Q: The target is the energy transducer TonB from Nitrospira sp., possibly one domain of it: MSPSSTSPNTPVASSGSQQSANIDYRWLTTLMAKWIEGLDKRYPPALRAEGIEGKVTLIALLHEDGSLSNVRIAKGSGNATLDQVALEDVRNGPPVKLDHPLERPQISVKLSISYDLRAAR

The starting design is an 82-residue minibinder: SDDPNRIPLIEEIEGNYVFTLYYDKKTKKLYLYAGVVIEDGNGNLIISFEIEIELPFSIDDFDYDFEFDDNGNLIKVTPKQQ

Folding the sequences together gives this model.
Amino acid sequence: MSPSSTSPNTPVASSGSQQSANIDYRWLTTLMAKWIEGLDKRYPPALRAEGIEGKVTLIALLHEDGSLSNVRIAKGSGNATLDQVALEDVRNGPPVKLDHPLERPQISVKLSISYDLRAAR
Amino acid sequence: SDDPNRIPLIEEIEGNYVFTLYYDKKTKKLYLYAGVVIEDGNGNLIISFEIEIELPFSIDDFDYDFEFDDNGNLIKVTPKQQ
Repeated sequence: MSPSSTSPNTPVASSGSQQSANIDYRWLTTLMAKWIEGLDKRYPPALRAEGIEGKVTLIALLHEDGSLSNVRIAKGSGNATLDQVALEDVRNGPPVKLDHPLERPQISVKLSISYDLRAAR
Repeated sequence: SDDPNRIPLIEEIEGNYVFTLYYDKKTKKLYLYAGVVIEDGNGNLIISFEIEIELPFSIDDFDYDFEFDDNGNLIKVTPKQQ
């Protein structure tokens, strides 16, 4: 019997001293999630009025200075206008304010934005 | 994501974020995923935004041993004893 058989309470939070610095890009994923959450995103009013929804997945290179380059669509939503708007909004976003060094010149990041009428903002 | 080649190894929920460590059995690479979770009006959880980065290190760098069956499905997670 395991007390739930699954991972204990937050194994990555256990701060096992031998692993945190080697594998912990969690700060970066959190920071990127906050970045995209706070990004000025447009949901085109004509598409909203027509009830058109979708998810756009982008891929980019994040640099040590917080800039994103080579932003492109990894998986489209099925609607070219949503795809283009997502692409433009990410490309026009501010640099990411990195809290810690990346320890490398660049890192590949996938980003997705869901356009959902119930969550429209 | 629902990619059959990507095996969730560790999942953690912290605030409105879901973090998932994935192992891709096809490419043998690790990915760290974060999803931003909101509730809709019916109490269902929806992921509004997702981030994924490719990690530059191997599955053996974790505090855990992972066992897989012949089809690549995760069947056991054991803390490493040191």

How does it sit?

A: All structures and binding outcomes here are computed, not measured. The binder's fourth strand pairs, backbone to backbone, with target Lys110, Ser112 and Ser114. Its Phe49, Ile51 and Ile53 rest against a target helix, while binder Glu12 and Glu14 form salt bridges with target Arg26.

Q: Tell me plainly whether I53S helps or harms predicted binding.

A: It harms it greatly. Binder Ile53 lies against target Leu28, Thr29 and Ile107. Small, polar serine probably cannot cover that mostly nonpolar patch, and no reliable pose emerges.

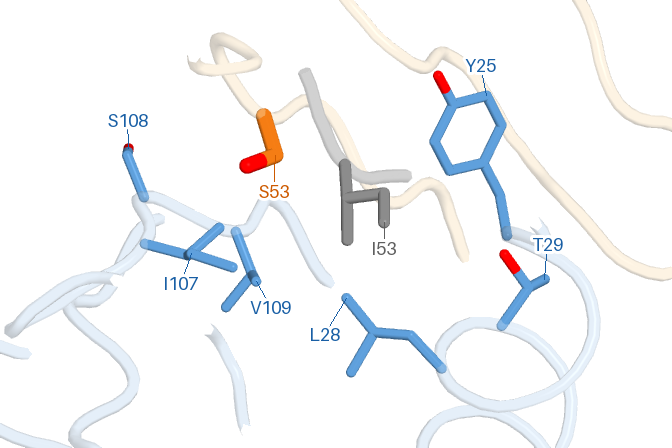
I53S near target Leu28, Thr29 and Ile107, with the old side chain gray, the new orange and target residues blue. Throughout, dashed lines are the polar contacts of just the one model drawn; the text follows the consensus of the predictions, so the two can differ.

Q: Would A34P+E50F be expected to raise or lower binding?

A: Lower it sharply, leaving the pose uncertain. Binder Ala34 touches target Thr29, while binder Glu50 forms a salt bridge with target Lys55 and hydrogen bonds with Ser112. Proline may distort the third strand, and phenylalanine cannot keep the bridge; either could be responsible.

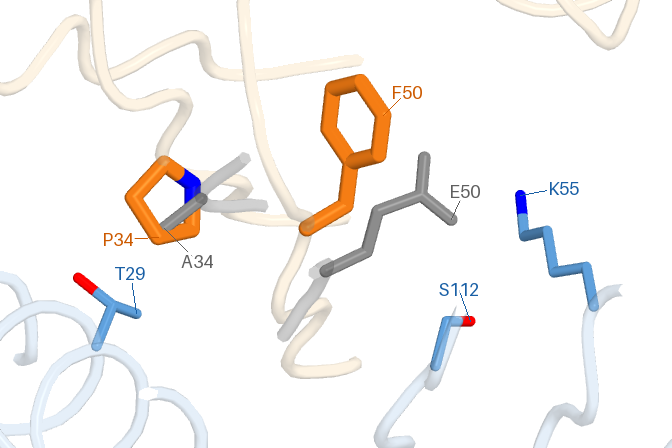
A34P+E50F with target Thr29, Lys55 and Ser112.

Q: Is R6E+I51T a predicted gain in affinity?

A: No, a large loss, with no dependable pose. Binder Arg6 sits near target Lys110, so reversing its charge looks reasonable. But binder Ile51 nestles among target Thr29, Met32, Ala33 and Leu111, where threonine may be too small and polar. The effects cannot be separated.

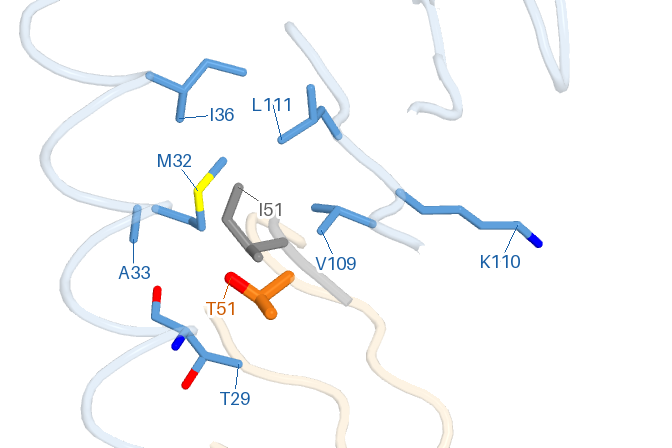
I51T laid onto the earlier pose, with target Met32, Ala33 and Leu111.

Q: Is S48H an upgrade over the running best?

A: No, a sideways move in predicted binding, so it is not kept. Binder His48 retains serine's backbone hydrogen bond with target Ser114 and also leans against it as the pose shifts, without evident benefit.

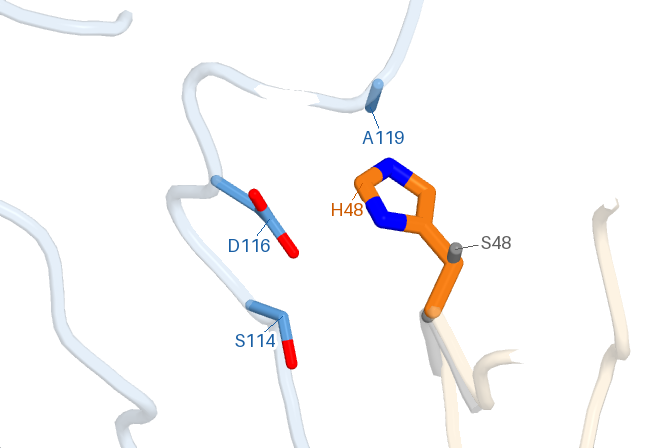
S48H with target Ser114, Asp116 and Ala119.

Q: Does Y64F help or harm?

A: It harms predicted binding. Binder Tyr64, on the fifth strand, only grazes target Pro11, yet removing its hydroxyl leaves the pose uncertain. The contacts do not explain this.

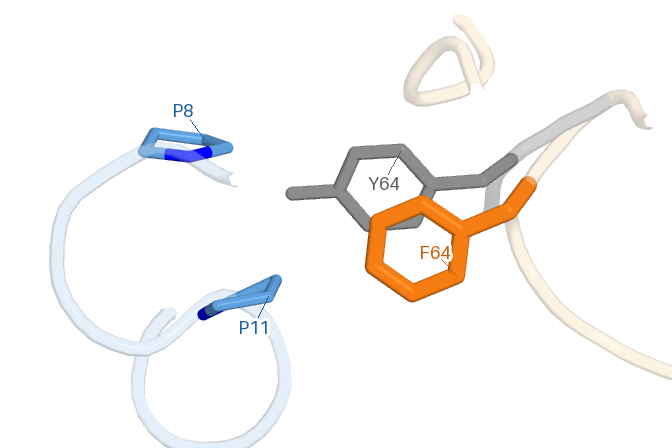
Y64F laid onto the earlier pose, with target Pro8 and Pro11.

Q: Should we expect E52M to raise or lower binding?

A: Lower it, most likely. Binder Glu52 pairs its backbone with target Lys110, and the variant cannot be placed reliably. A negative side chain may suit that lysine's neighborhood better than neutral methionine.

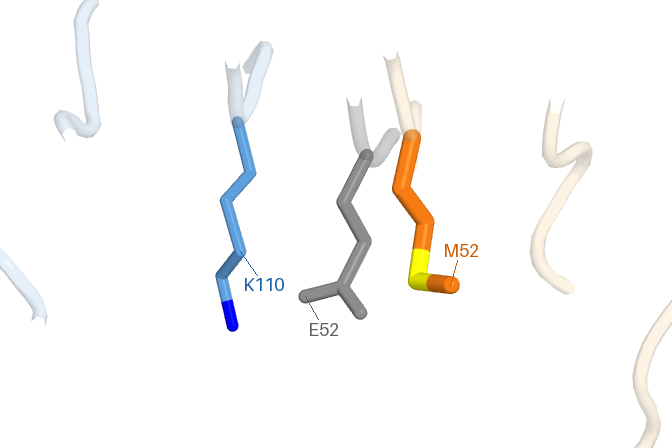
E52M with target Lys110.

Q: Is F49Y a gain-of-affinity change?

A: Yes, predicted affinity improves, making this the running best. Binder Tyr49 keeps phenylalanine's contacts with target Ile36, Glu37 and Lys41 and adds Ile113. The pose shifts, bringing binder Val36 against target Ala33. A ring with a polar tip plausibly suits this partly greasy, partly charged site.

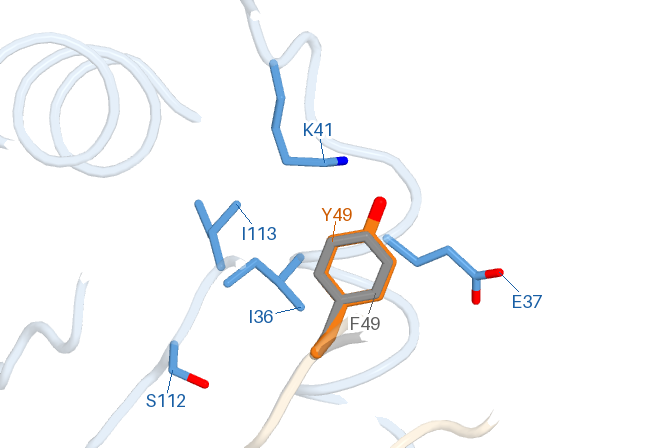
F49Y with target Ile36, Glu37, Lys41 and Ile113.

Q: Is N71D an upgrade on that?

A: No, predicted binding is about the same, so it is dropped. Neither asparagine nor aspartate in this binder loop holds a steady target contact, though binder Val36 leaves target Ala33.

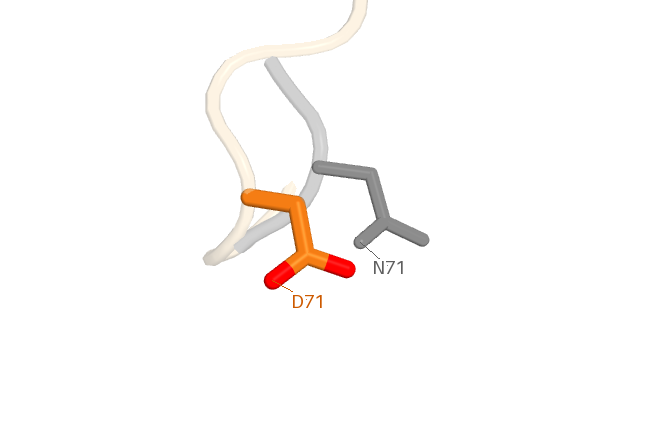
N71D with the old binder laid onto the new pose and no target residue nearby.

Q: Plainly, does V37P help or harm?

A: It helps predicted binding and joins F49Y in the running best. Neither residue at this third-strand position steadily touches the target, so proline probably acts through the binder's shape. In the shifted pose, binder Tyr17 meets target Glu37 and hydrogen bonds to it, and binder Glu12 bonds to target Tyr25. Some packing is lost, including binder Ala34 against target Thr29.

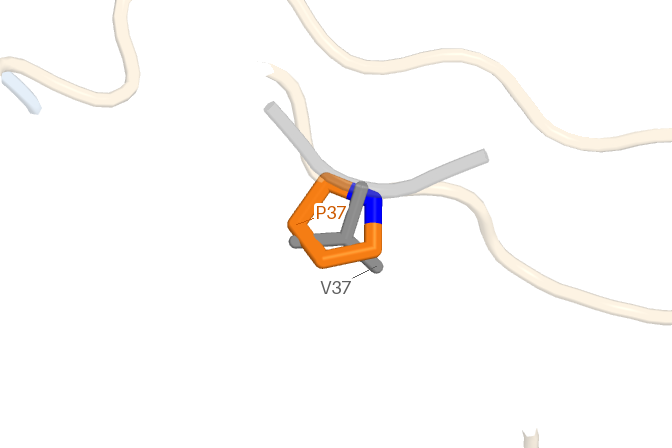
V37P with the old binder laid onto the new pose and no target residue nearby.

Q: Relative to the running best, would V77L+Q81H raise or lower binding?

A: Lower it, by prediction. Binder Val77, on the sixth strand, brushes target Pro11, a touch leucine loses; loop position 81 has no steady contact either way. Binder Glu12 also loses its bond to target Tyr25, suggesting an indirect effect of either change.

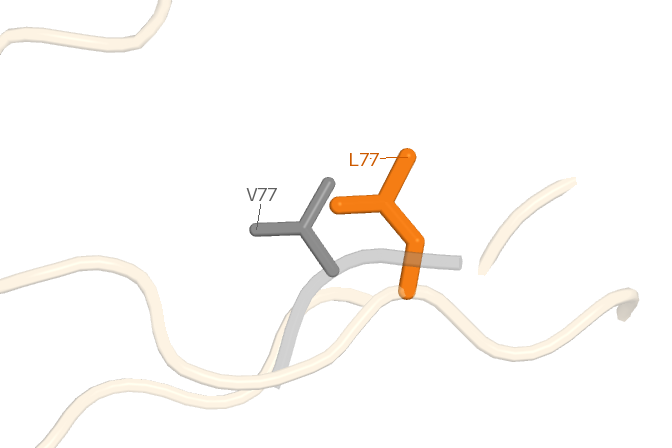
V77L with the old binder laid onto the new pose and no target residue nearby.

Q: Does D3Y gain affinity?

A: No, predicted affinity falls. Binder Asp3, in a loop, has no steady contact, whereas tyrosine hydrogen bonds to target Lys110. But the pose shifts, costing the bond to target Tyr25 and binder Tyr17's packing against target Glu37. The losses apparently outweigh the gains.

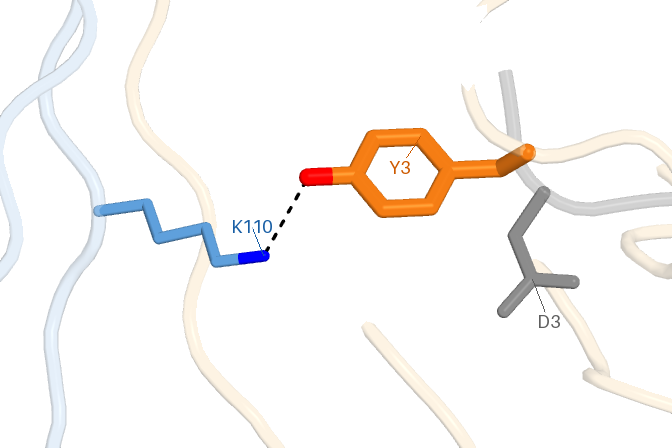
D3Y with target Lys110.

Q: Is S48D+K80L an upgrade?

A: No, a predicted downgrade. Binder Asp48 loses serine's backbone bond to target Ser114, binder Leu80 loses lysine's faint touch on target Gln19, and the pose moves. Aspartate generally suits strands poorly and may loosen the pairing, though its effect is not isolated.

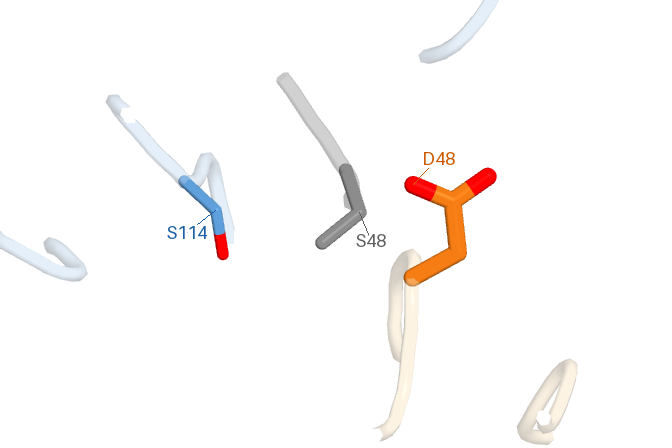
S48D with target Ser114.

Q: Does S48H+F57Y help or harm?

A: It helps predicted binding, and both changes enter the running best. Binder His48 keeps the backbone pairing with target Ser114 and adds hydrogen bonds and packing there. Binder Tyr57, in a loop, covers target Ile23 and Tyr25 as phenylalanine does. Elsewhere, binder Ile38 and Asp40 gain contacts with target Ala119 and Arg118, respectively. S48H alone is neutral in the starting design, so the gain could reflect F57Y, the combination or histidine's altered surroundings.

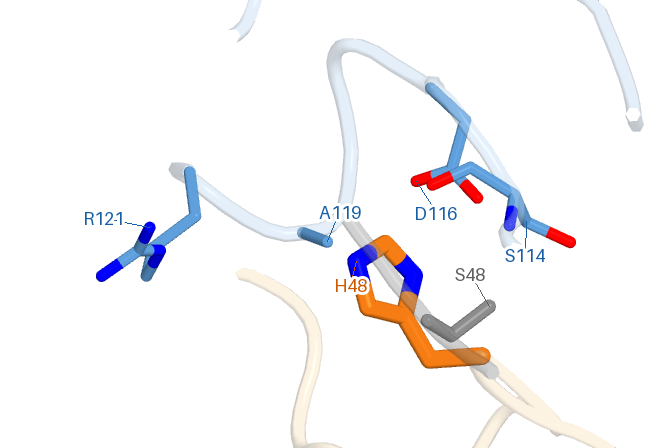
S48H with target Ser114, Asp116, Ala119 and Arg121.

Q: Would F62L be expected to raise or lower binding?

A: Lower it, most likely. Binder Phe62, another loop residue, lies against target Ile23 and Tyr25. Leucine holds neither contact and the pose shifts, suggesting that this patch needs the ring's reach and flat face.

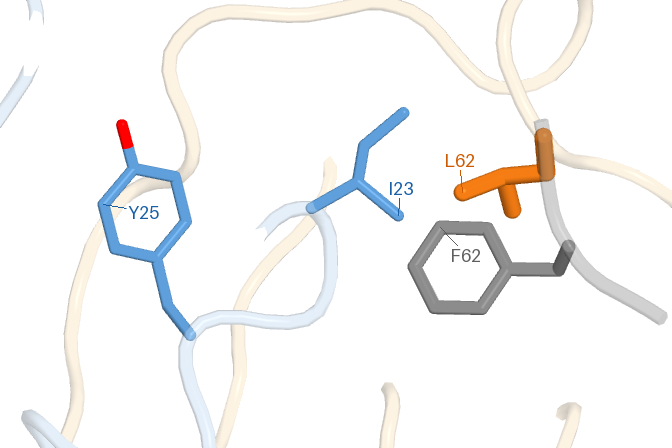
F62L with target Ile23 and Tyr25.

Q: Does I10M+Y49L bring a gain in affinity?

A: No, predicted affinity drops steeply, and the pose moves. Binder Leu49 touches target Ala33 and Ile36 but gives up tyrosine's contacts with Glu37, Lys41 and Ile113, including a hydrogen bond to Lys41. Binder position 10, on the first strand, trades faint contacts around target Val12 for one with Ile23. Losing tyrosine seems the likelier cause, but the changes come together.

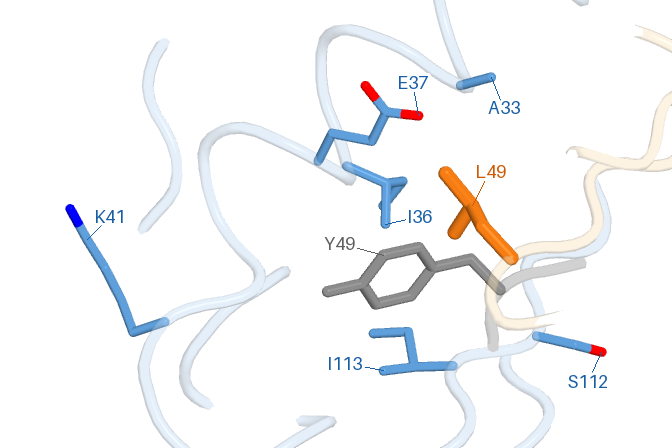
Y49L with target Ala33, Ile36, Glu37, Lys41 and Ile113.

Q: Is V36A+I47L an upgrade over the running best?

A: No, a large predicted downgrade. Binder Val36 rests on target Ala33 and Glu37, while binder Ile47 skims target Ser114. In the shifted pose, neither replacement keeps a steady contact. Alanine may be too short to reach the helix, and leucine may support the strand less well than isoleucine.

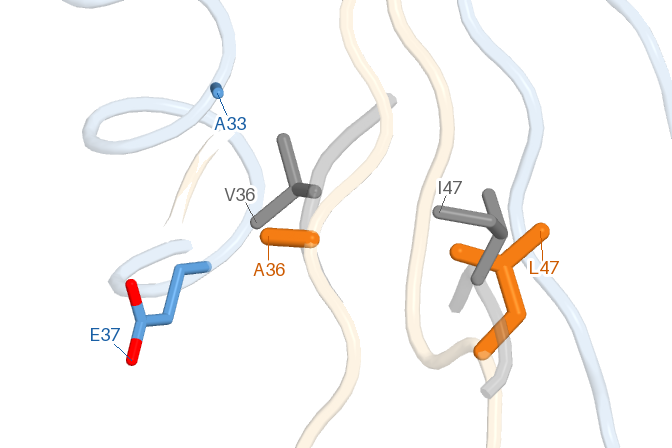
V36A+I47L with target Ala33 and Glu37.

Q: Which design is best overall?

A: The one carrying V37P+S48H+F49Y+F57Y, with a confidently modelled interface and far better predicted binding than the start: SDDPNRIPLIEEIEGNYVFTLYYDKKTKKLYLYAGVPIEDGNGNLIIHYEIEIELPYSIDDFDYDFEFDDNGNLIKVTPKQQ

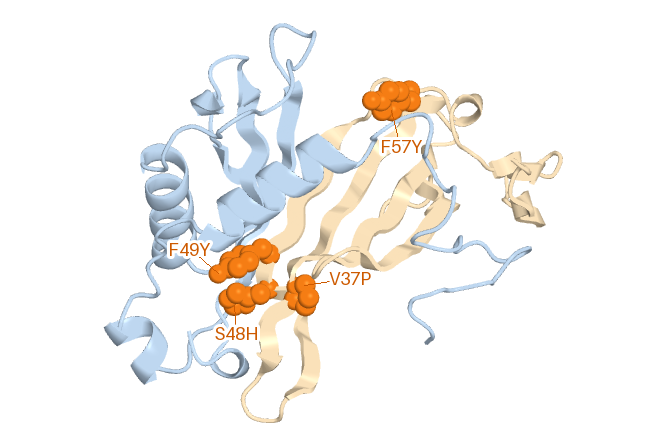
The final complex, with the target pale blue, the binder pale orange and side chains that differ from the start as orange spheres.

Q: What does this target want from a binder?

A: The predictions favor a strand paired with target Lys110, Ser112 and Ser114. Along it, they favor nonpolar binder Ile51 and Ile53 against the helix, a polar-tipped ring at Tyr49, and acidic Glu50 and Glu52 near target lysines. Binder rings at 57 and 62 cover target Ile23 and Tyr25, with His48 favored in company with Tyr57. Binder Val36 and Tyr17 extend the helix contact, apparently aided by Pro37.

They disfavor variants that shrink these packing side chains or disturb the strand pairing, and a new peripheral hydrogen bond may not repay a shift that costs established contacts.